The target is a DUF4375 domain-containing protein from Xanthomonadales.

Target sequence: MSESFYINLEQNLDEIDIMPAGKAMAKMMDRLDEITDEIGVTRLADFIANDGEDMSELVEQEGWDLGGFAATAGGAHWFDASDGLDTVRALAGYIESDPDSIKRAKALLEELKEFEKVLEIAQTNNVRFRLEADY

Starting minibinder sequence: SKKELEEVKEKFRKLKELLKKYAKQLTVREFIEDLKEVIKAGSLEEIKRRVEELKEKYGKRNPNVNDYIELLLVLVNQGIEEEKKQ

The two are predicted to dock like this:
Amino acid sequence: MSESFYINLEQNLDEIDIMPAGKAMAKMMDRLDEITDEIGVTRLADFIANDGEDMSELVEQEGWDLGGFAATAGGAHWFDASDGLDTVRALAGYIESDPDSIKRAKALLEELKEFEKVLEIAQTNNVRFRLEADY
Amino acid sequence: SKKELEEVKEKFRKLKELLKKYAKQLTVREFIEDLKEVIKAGSLEEIKRRVEELKEKYGKRNPNVNDYIELLLVLVNQGIEEEKKQ
């Protein structure tokens, strides 16, 4: 089974022809999590939008009548591109400074660079992003 | 009073169980552990105070977690209002 990270934008941007995928990032996620924790930036997984329908389904199944809260709280979350850039750039810098510290360093740097390009375009256009994990 | 407290705690437990599937997110994993301690509180007012502390701790770090916290605040406030009617 091959896992990958995918990056999604809140709205389509013409400057981006093909969205990148992060197969090496997914395979090395545990090590990347250690690195982000060590250097004090947000984990890649923390940019995944949780399924808002899960919460709404629980409220409905249990019969909790919360009025409009469940309808608004179940919306998909988007993250500021600047926060994603902080993580991607920090990871890339760490790996560039010590490529022997992690397996697949060359592939990881290529993927992080492609994610950085997407996030820079998103930031310039005030467009938010999120990550998705594919199982 | 005790009835309202236990009803709110059970709702909190149900949300906690839902959240386990997102435990790869560090903030969600930490939030789950803190929520276990919130559920041990002896009064609805103490539960509310502890949930407000969680909002300060996690609310800006993870928007998903902030939404869960807002739901918890709604639930505990309803419990407090029902307790006042007793």

Every structure and outcome here is computed, and none comes from a laboratory measurement.

Against the target, the binder's Glu70 to Met variant is predicted to perform better than its parent, the starting design. Both side chains rest on the target's Phe69 from helix 4, and methionine probably suits that aromatic ring better than a charged carboxylate does. Contacts also shift elsewhere, including a new salt bridge from binder Lys24 to target Glu3, so the gain may not be purely local. This variant becomes the parent.

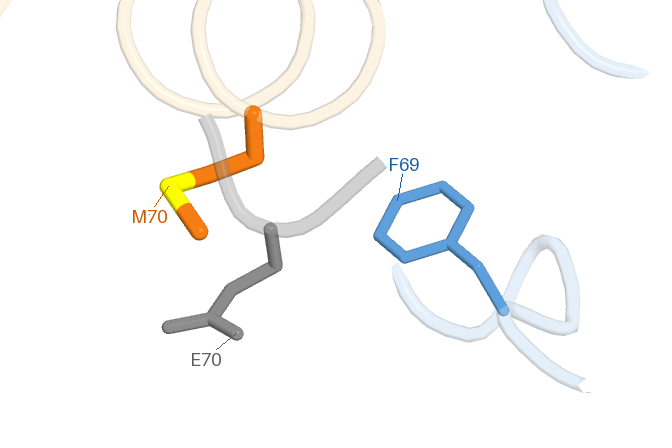
Glu70 to Met beside target Phe69, with the old side chain gray, the new one orange and target residues blue. In every panel, a dashed line is a polar contact in that particular model; the text goes by what most predictions agree on, which may be fewer bonds.

With the new parent as the baseline, Asp67 to Gln lowers predicted affinity. In helix 4, the binder's aspartate lies against target Ala73 and His77 and hydrogen bonds to the histidine. Glutamine keeps only the Ala73 contact, which suggests that the shorter, charged side chain is the better partner for His77. Asp67 stays.

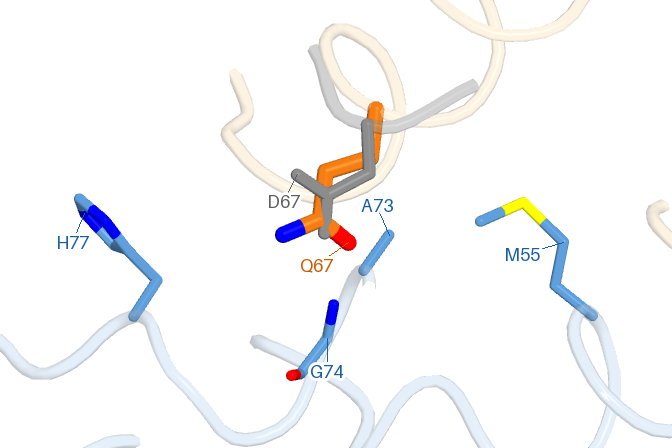
Asp67 to Gln, with target Met55, Ala73, Gly74 and His77.

Changing Thr27 to Trp and Tyr68 to Asn in the binder is expected to lower affinity sharply. In the parent, Thr27 in helix 2 hydrogen bonds to target Arg43 and Asp46, while Tyr68 in helix 4 covers target Met55. The variant cannot be placed reliably on the target. Crowding a polar site or uncovering a hydrophobic one could each be responsible, and both changes are dropped.

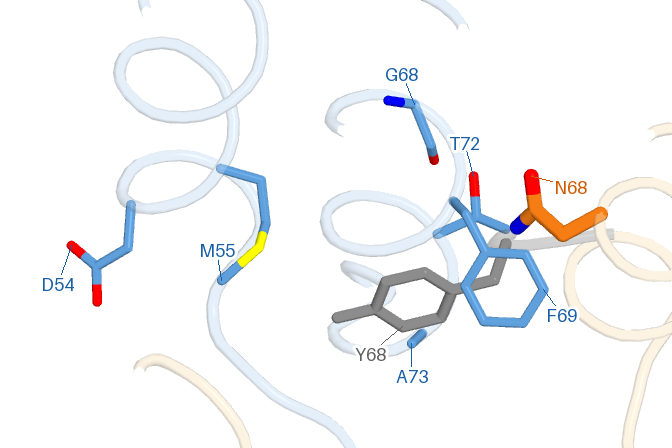
Tyr68 to Asn, with target Asp54, Met55, Phe69 and Ala73 among the residues drawn.

In the variant combining Glu30 to Asp with Leu75 to His, the modelled association is far weaker than in the parent. The binder's Glu30 had formed a salt bridge with target Arg43, and its Leu75 had leaned on target Trp64. Aspartate has less reach and histidine is more polar, but with no trustworthy bound structure, neither can be singled out. The parent is kept.

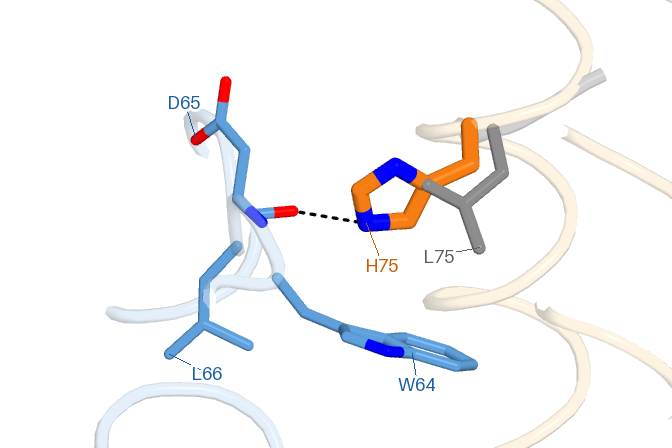
Leu75 to His, with target Trp64, Asp65 and Leu66.

The pairing of Lys24 to Met with Arg29 to Tyr is computed to hurt binding severely. In the loop before helix 2, methionine keeps the lysine's contact with target Tyr135 but gives up its salt bridge to Glu3. Tyrosine loses the arginine's bridge to target Asp30 and finds no lasting partner. Nearby, binder Thr27 lets go of target Asp46, and binder Glu30 of target Arg43. The combined loss of polar contacts plausibly explains the result, and neither change is kept.

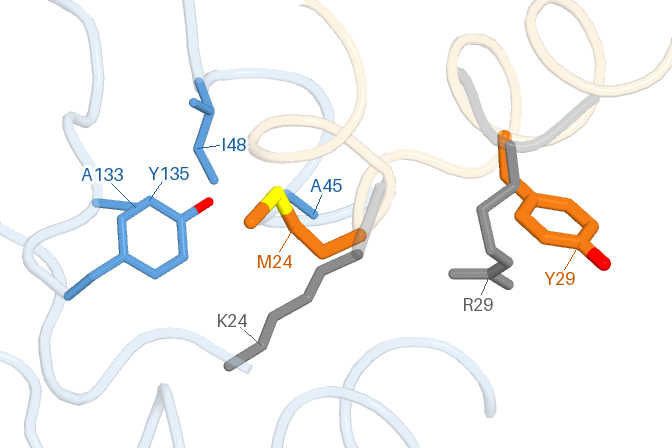
Lys24 to Met and Arg29 to Tyr, with the old binder laid onto the new pose near target Ala45, Ile48, Ala133 and Tyr135.

Against the target, the Leu26 to Arg variant is predicted to perform far better than the parent. The binder's leucine, at the start of helix 2, only lay against target Arg43. Arginine keeps that contact and reaches the target's Asp30 and Glu34, forming salt bridges with both. Pairing with these acids appears to outweigh the cost of placing a positive charge near Arg43. This variant becomes the parent.

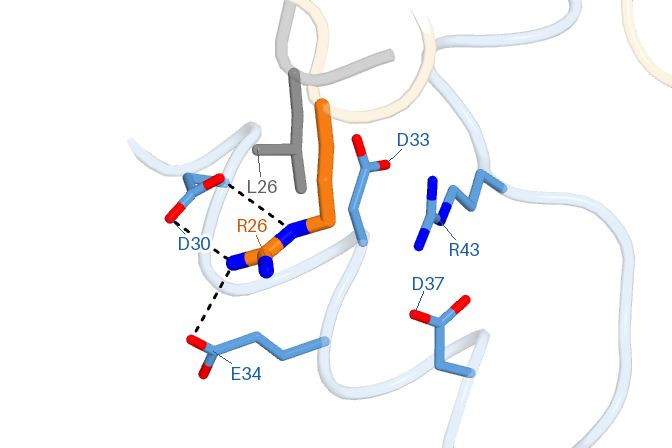
Leu26 to Arg, with target Asp30, Asp33, Glu34, Asp37 and Arg43.

Relative to this parent, Gln25 to Leu keeps predicted affinity near baseline. The binder's loop residue trades a contact with target Ile48 for contacts with Met29 and Tyr135. Leucine suits those neighbors, but the exchange seems to offer no net advantage, and Gln25 stays.

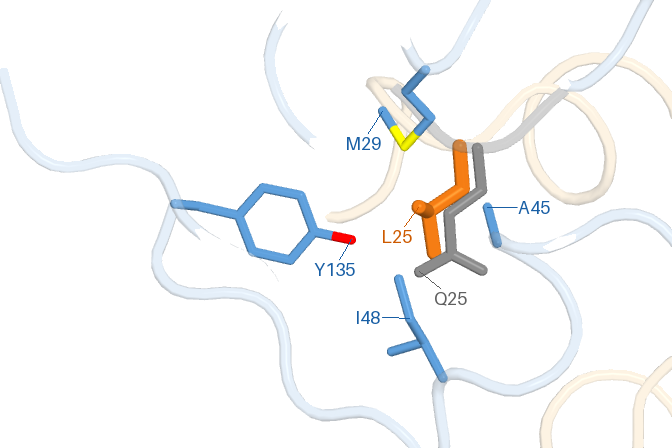
Gln25 to Leu, with target Met29, Ala45, Ile48 and Tyr135.

Changing Glu30 to Arg and Val74 to Glu in the binder is expected to reduce affinity greatly. Reversing the charge at position 30 removes the salt bridge to target Arg43, and binder Arg26 also loses its hold on target Glu34 and Arg43. In helix 4, glutamate still meets the target's Leu66 and Phe69, but brings a charge to that hydrophobic surface. Either change could be costly, and both are discarded.

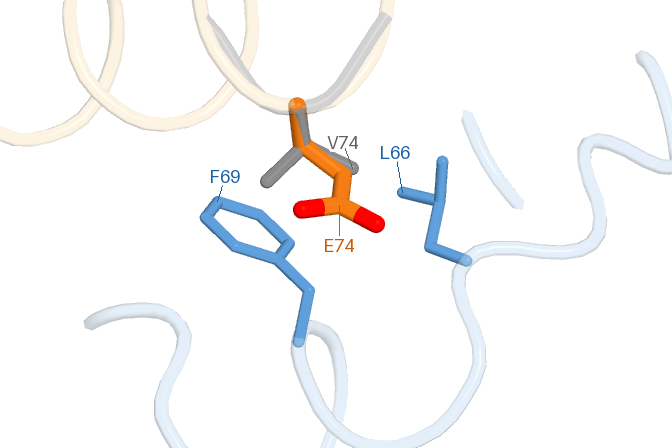
Val74 to Glu, with the old binder laid onto the new pose beside target Leu66 and Phe69.

In the Lys24 to Arg variant, the modelled interaction is about as strong as in the parent. Arginine preserves the salt bridge to target Glu3 and the contact with Tyr135. It also touches target Met29 and hydrogen bonds to the backbone of target Ala26, yet these additions bring no evident benefit. Lys24 is retained.

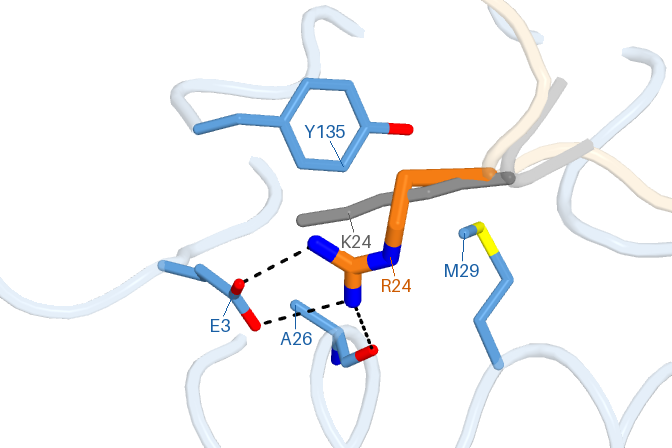
Lys24 to Arg, with target Glu3, Ala26, Met29 and Tyr135.

The Thr27 to Ala change is computed to hurt binding. Without a hydroxyl, the binder residue cannot make the threonine's hydrogen bonds to target Arg43 and Asp46, and it only grazes them. New hydrogen bonds elsewhere, including two involving target Asn50, apparently fail to compensate. Thr27 stays.

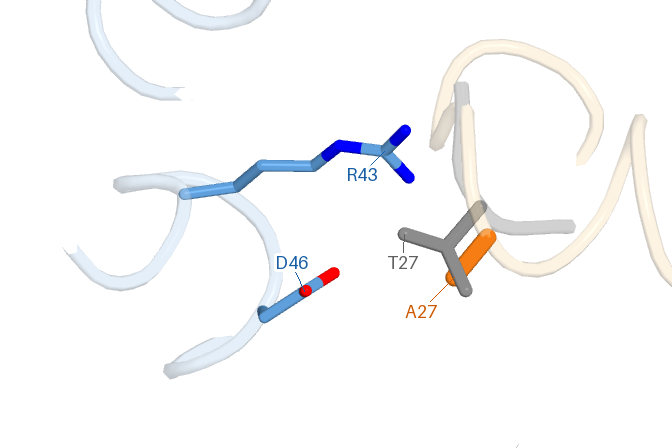
Thr27 to Ala, with target Arg43 and Asp46.

Against the target, the Lys24 to Tyr variant is predicted to perform on par with the parent. The salt bridge to target Glu3 disappears, while the ring settles against target Met29, Ala133 and Tyr135. Packing can apparently stand in for charge at this loop position, so losing that bridge need not have caused the earlier setback with Met24 and Tyr29. The parent is unchanged.

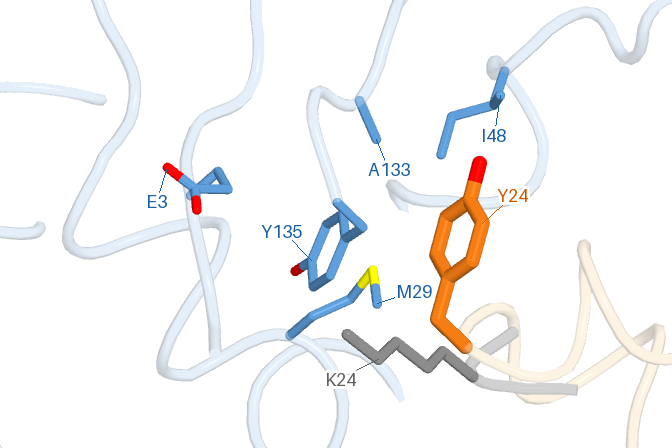
Lys24 to Tyr, with target Glu3, Met29, Ile48, Ala133 and Tyr135.

With the parent as the baseline, Arg26 to Val lowers predicted affinity steeply. Short and uncharged, valine touches only the target's Asp33. The salt bridges to target Asp30 and Glu34 are gone, which supports the idea that they account for the arginine's advantage. Arg26 stays.

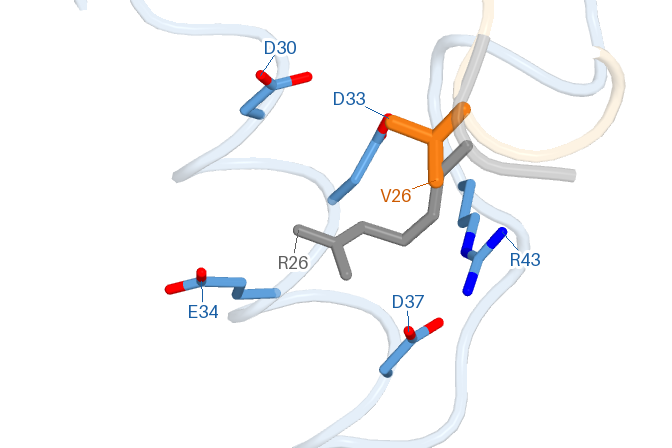
Arg26 to Val, with target Asp30, Asp33, Glu34, Asp37 and Arg43.

Arg26 to Trp in the binder is expected to lower affinity by a wide margin. Tryptophan is large enough to lie across target Asp33, Glu34 and Arg43, but it forms no salt bridges. Taken with leucine and valine, it suggests that this acidic patch rewards positive charge more than bulk. Arg26 is again retained.

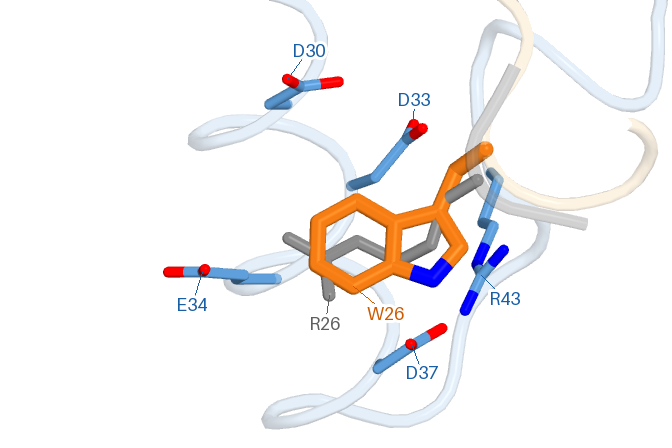
Arg26 to Trp, with target Asp30, Asp33, Glu34, Asp37 and Arg43.

In the variant combining Val28 to Tyr with Leu75 to Phe, the modelled association is stronger than in the parent. Position 28, in helix 2, has no persistent target contact with either side chain. Phenylalanine takes over the leucine's contact with target Trp64 and may offer it a broader, aromatic surface. Binder Arg61 also gains a contact with target Asp46, while binder Leu15 leaves target Leu58 and Trp64. Neither change is tested alone, so the credit belongs to the pair, and both enter the parent.

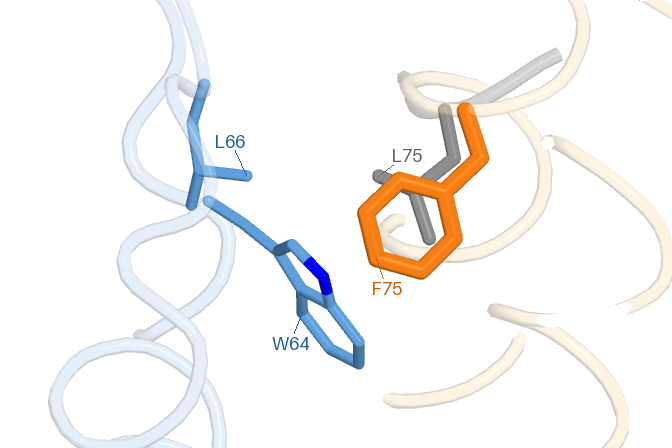
Leu75 to Phe, with target Trp64 and Leu66.

The Val74 to Ala change is computed to neither help nor hurt binding appreciably. The smaller binder side chain loses target Leu66 but still reaches Phe69, so the valine's extra packing seems dispensable. Val74 stays in the parent.

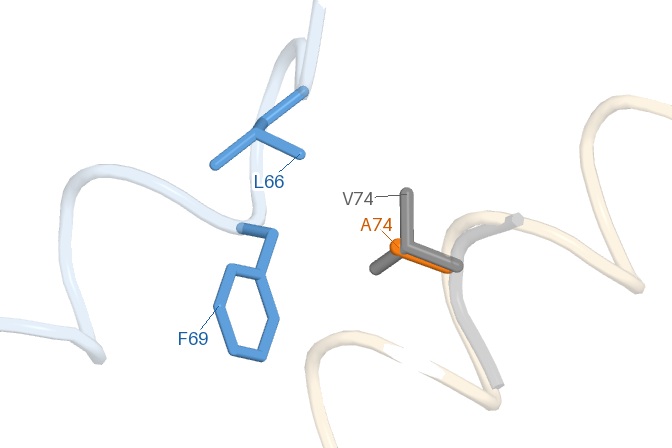
Val74 to Ala, with target Leu66 and Phe69.

Against the target, the Tyr22 to Arg variant is predicted to perform far worse than the parent. The tyrosine, in the binder's helix 1, hydrogen bonds to target Asp54. With arginine, the whole binder shifts: the new side chain touches target Asn8, bonds to the backbone of Leu9 and pairs with Asp51, close to the like-charged Arg130. Binder Arg26 meanwhile loses its bridge to target Asp30, so the new salt bridge seems to come at the expense of a better arrangement. Tyr22 stays.

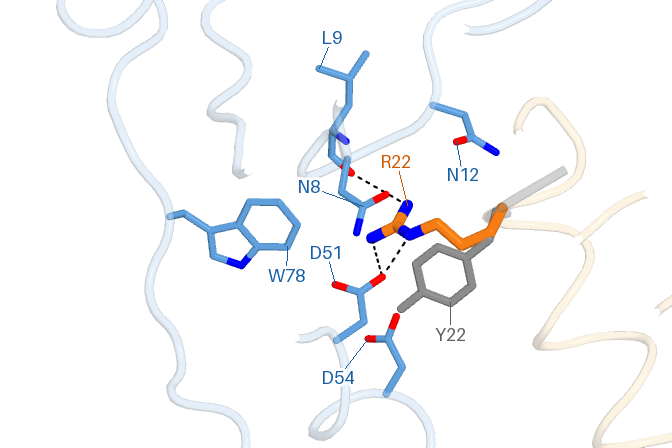
Tyr22 to Arg, with the old binder laid onto the new pose near target Asn8, Leu9, Asn12, Asp51, Asp54 and Trp78.

The best design overall carries Leu26 to Arg, Val28 to Tyr, Glu70 to Met and Leu75 to Phe. It is predicted to bind far better than the starting design, and its interface is modelled with confidence.

Final sequence: SKKELEEVKEKFRKLKELLKKYAKQRTYREFIEDLKEVIKAGSLEEIKRRVEELKEKYGKRNPNVNDYIMLLLVFVNQGIEEEKKQ

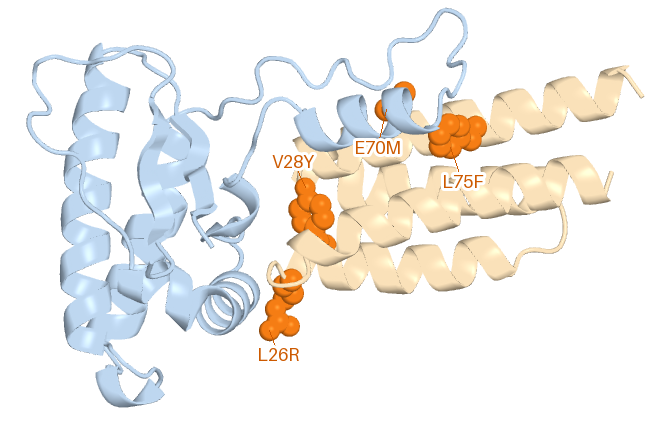
The final complex, with the target pale blue, the binder pale orange and the side chains that differ from the start as orange spheres.

The predictions favor a binder that matches this target's charged patch and covers its hydrophobic one. At the charged patch, the clearest preference is for arginine at binder position 26, reaching target Asp30 and Glu34, with Thr27 hydrogen bonding to target Arg43 and Asp46. The binder's Arg29 and Glu30 add complementary charges, though they are only tested in paired changes. Further along the interface, the predictions favor binder Tyr22 facing target Asp54 and binder Asp67 facing target His77.

On the hydrophobic side, the best design places Tyr68, Leu71, Val74 and Phe75 against the target's Met55, Leu66, Phe69 and Trp64. Methionine is favored over glutamate at binder position 70, although its contact with Phe69 is not evident in the final model. Positions 24, 25 and 74 tolerate some variation without predicted gain. The changes to avoid are hydrophobic replacements for Arg26, loss of the hydrogen bonds from Thr27 or Asp67, and arginine at position 22. Polar or charged replacements at 68, 74 and 75 also look risky, though each comes with a second change.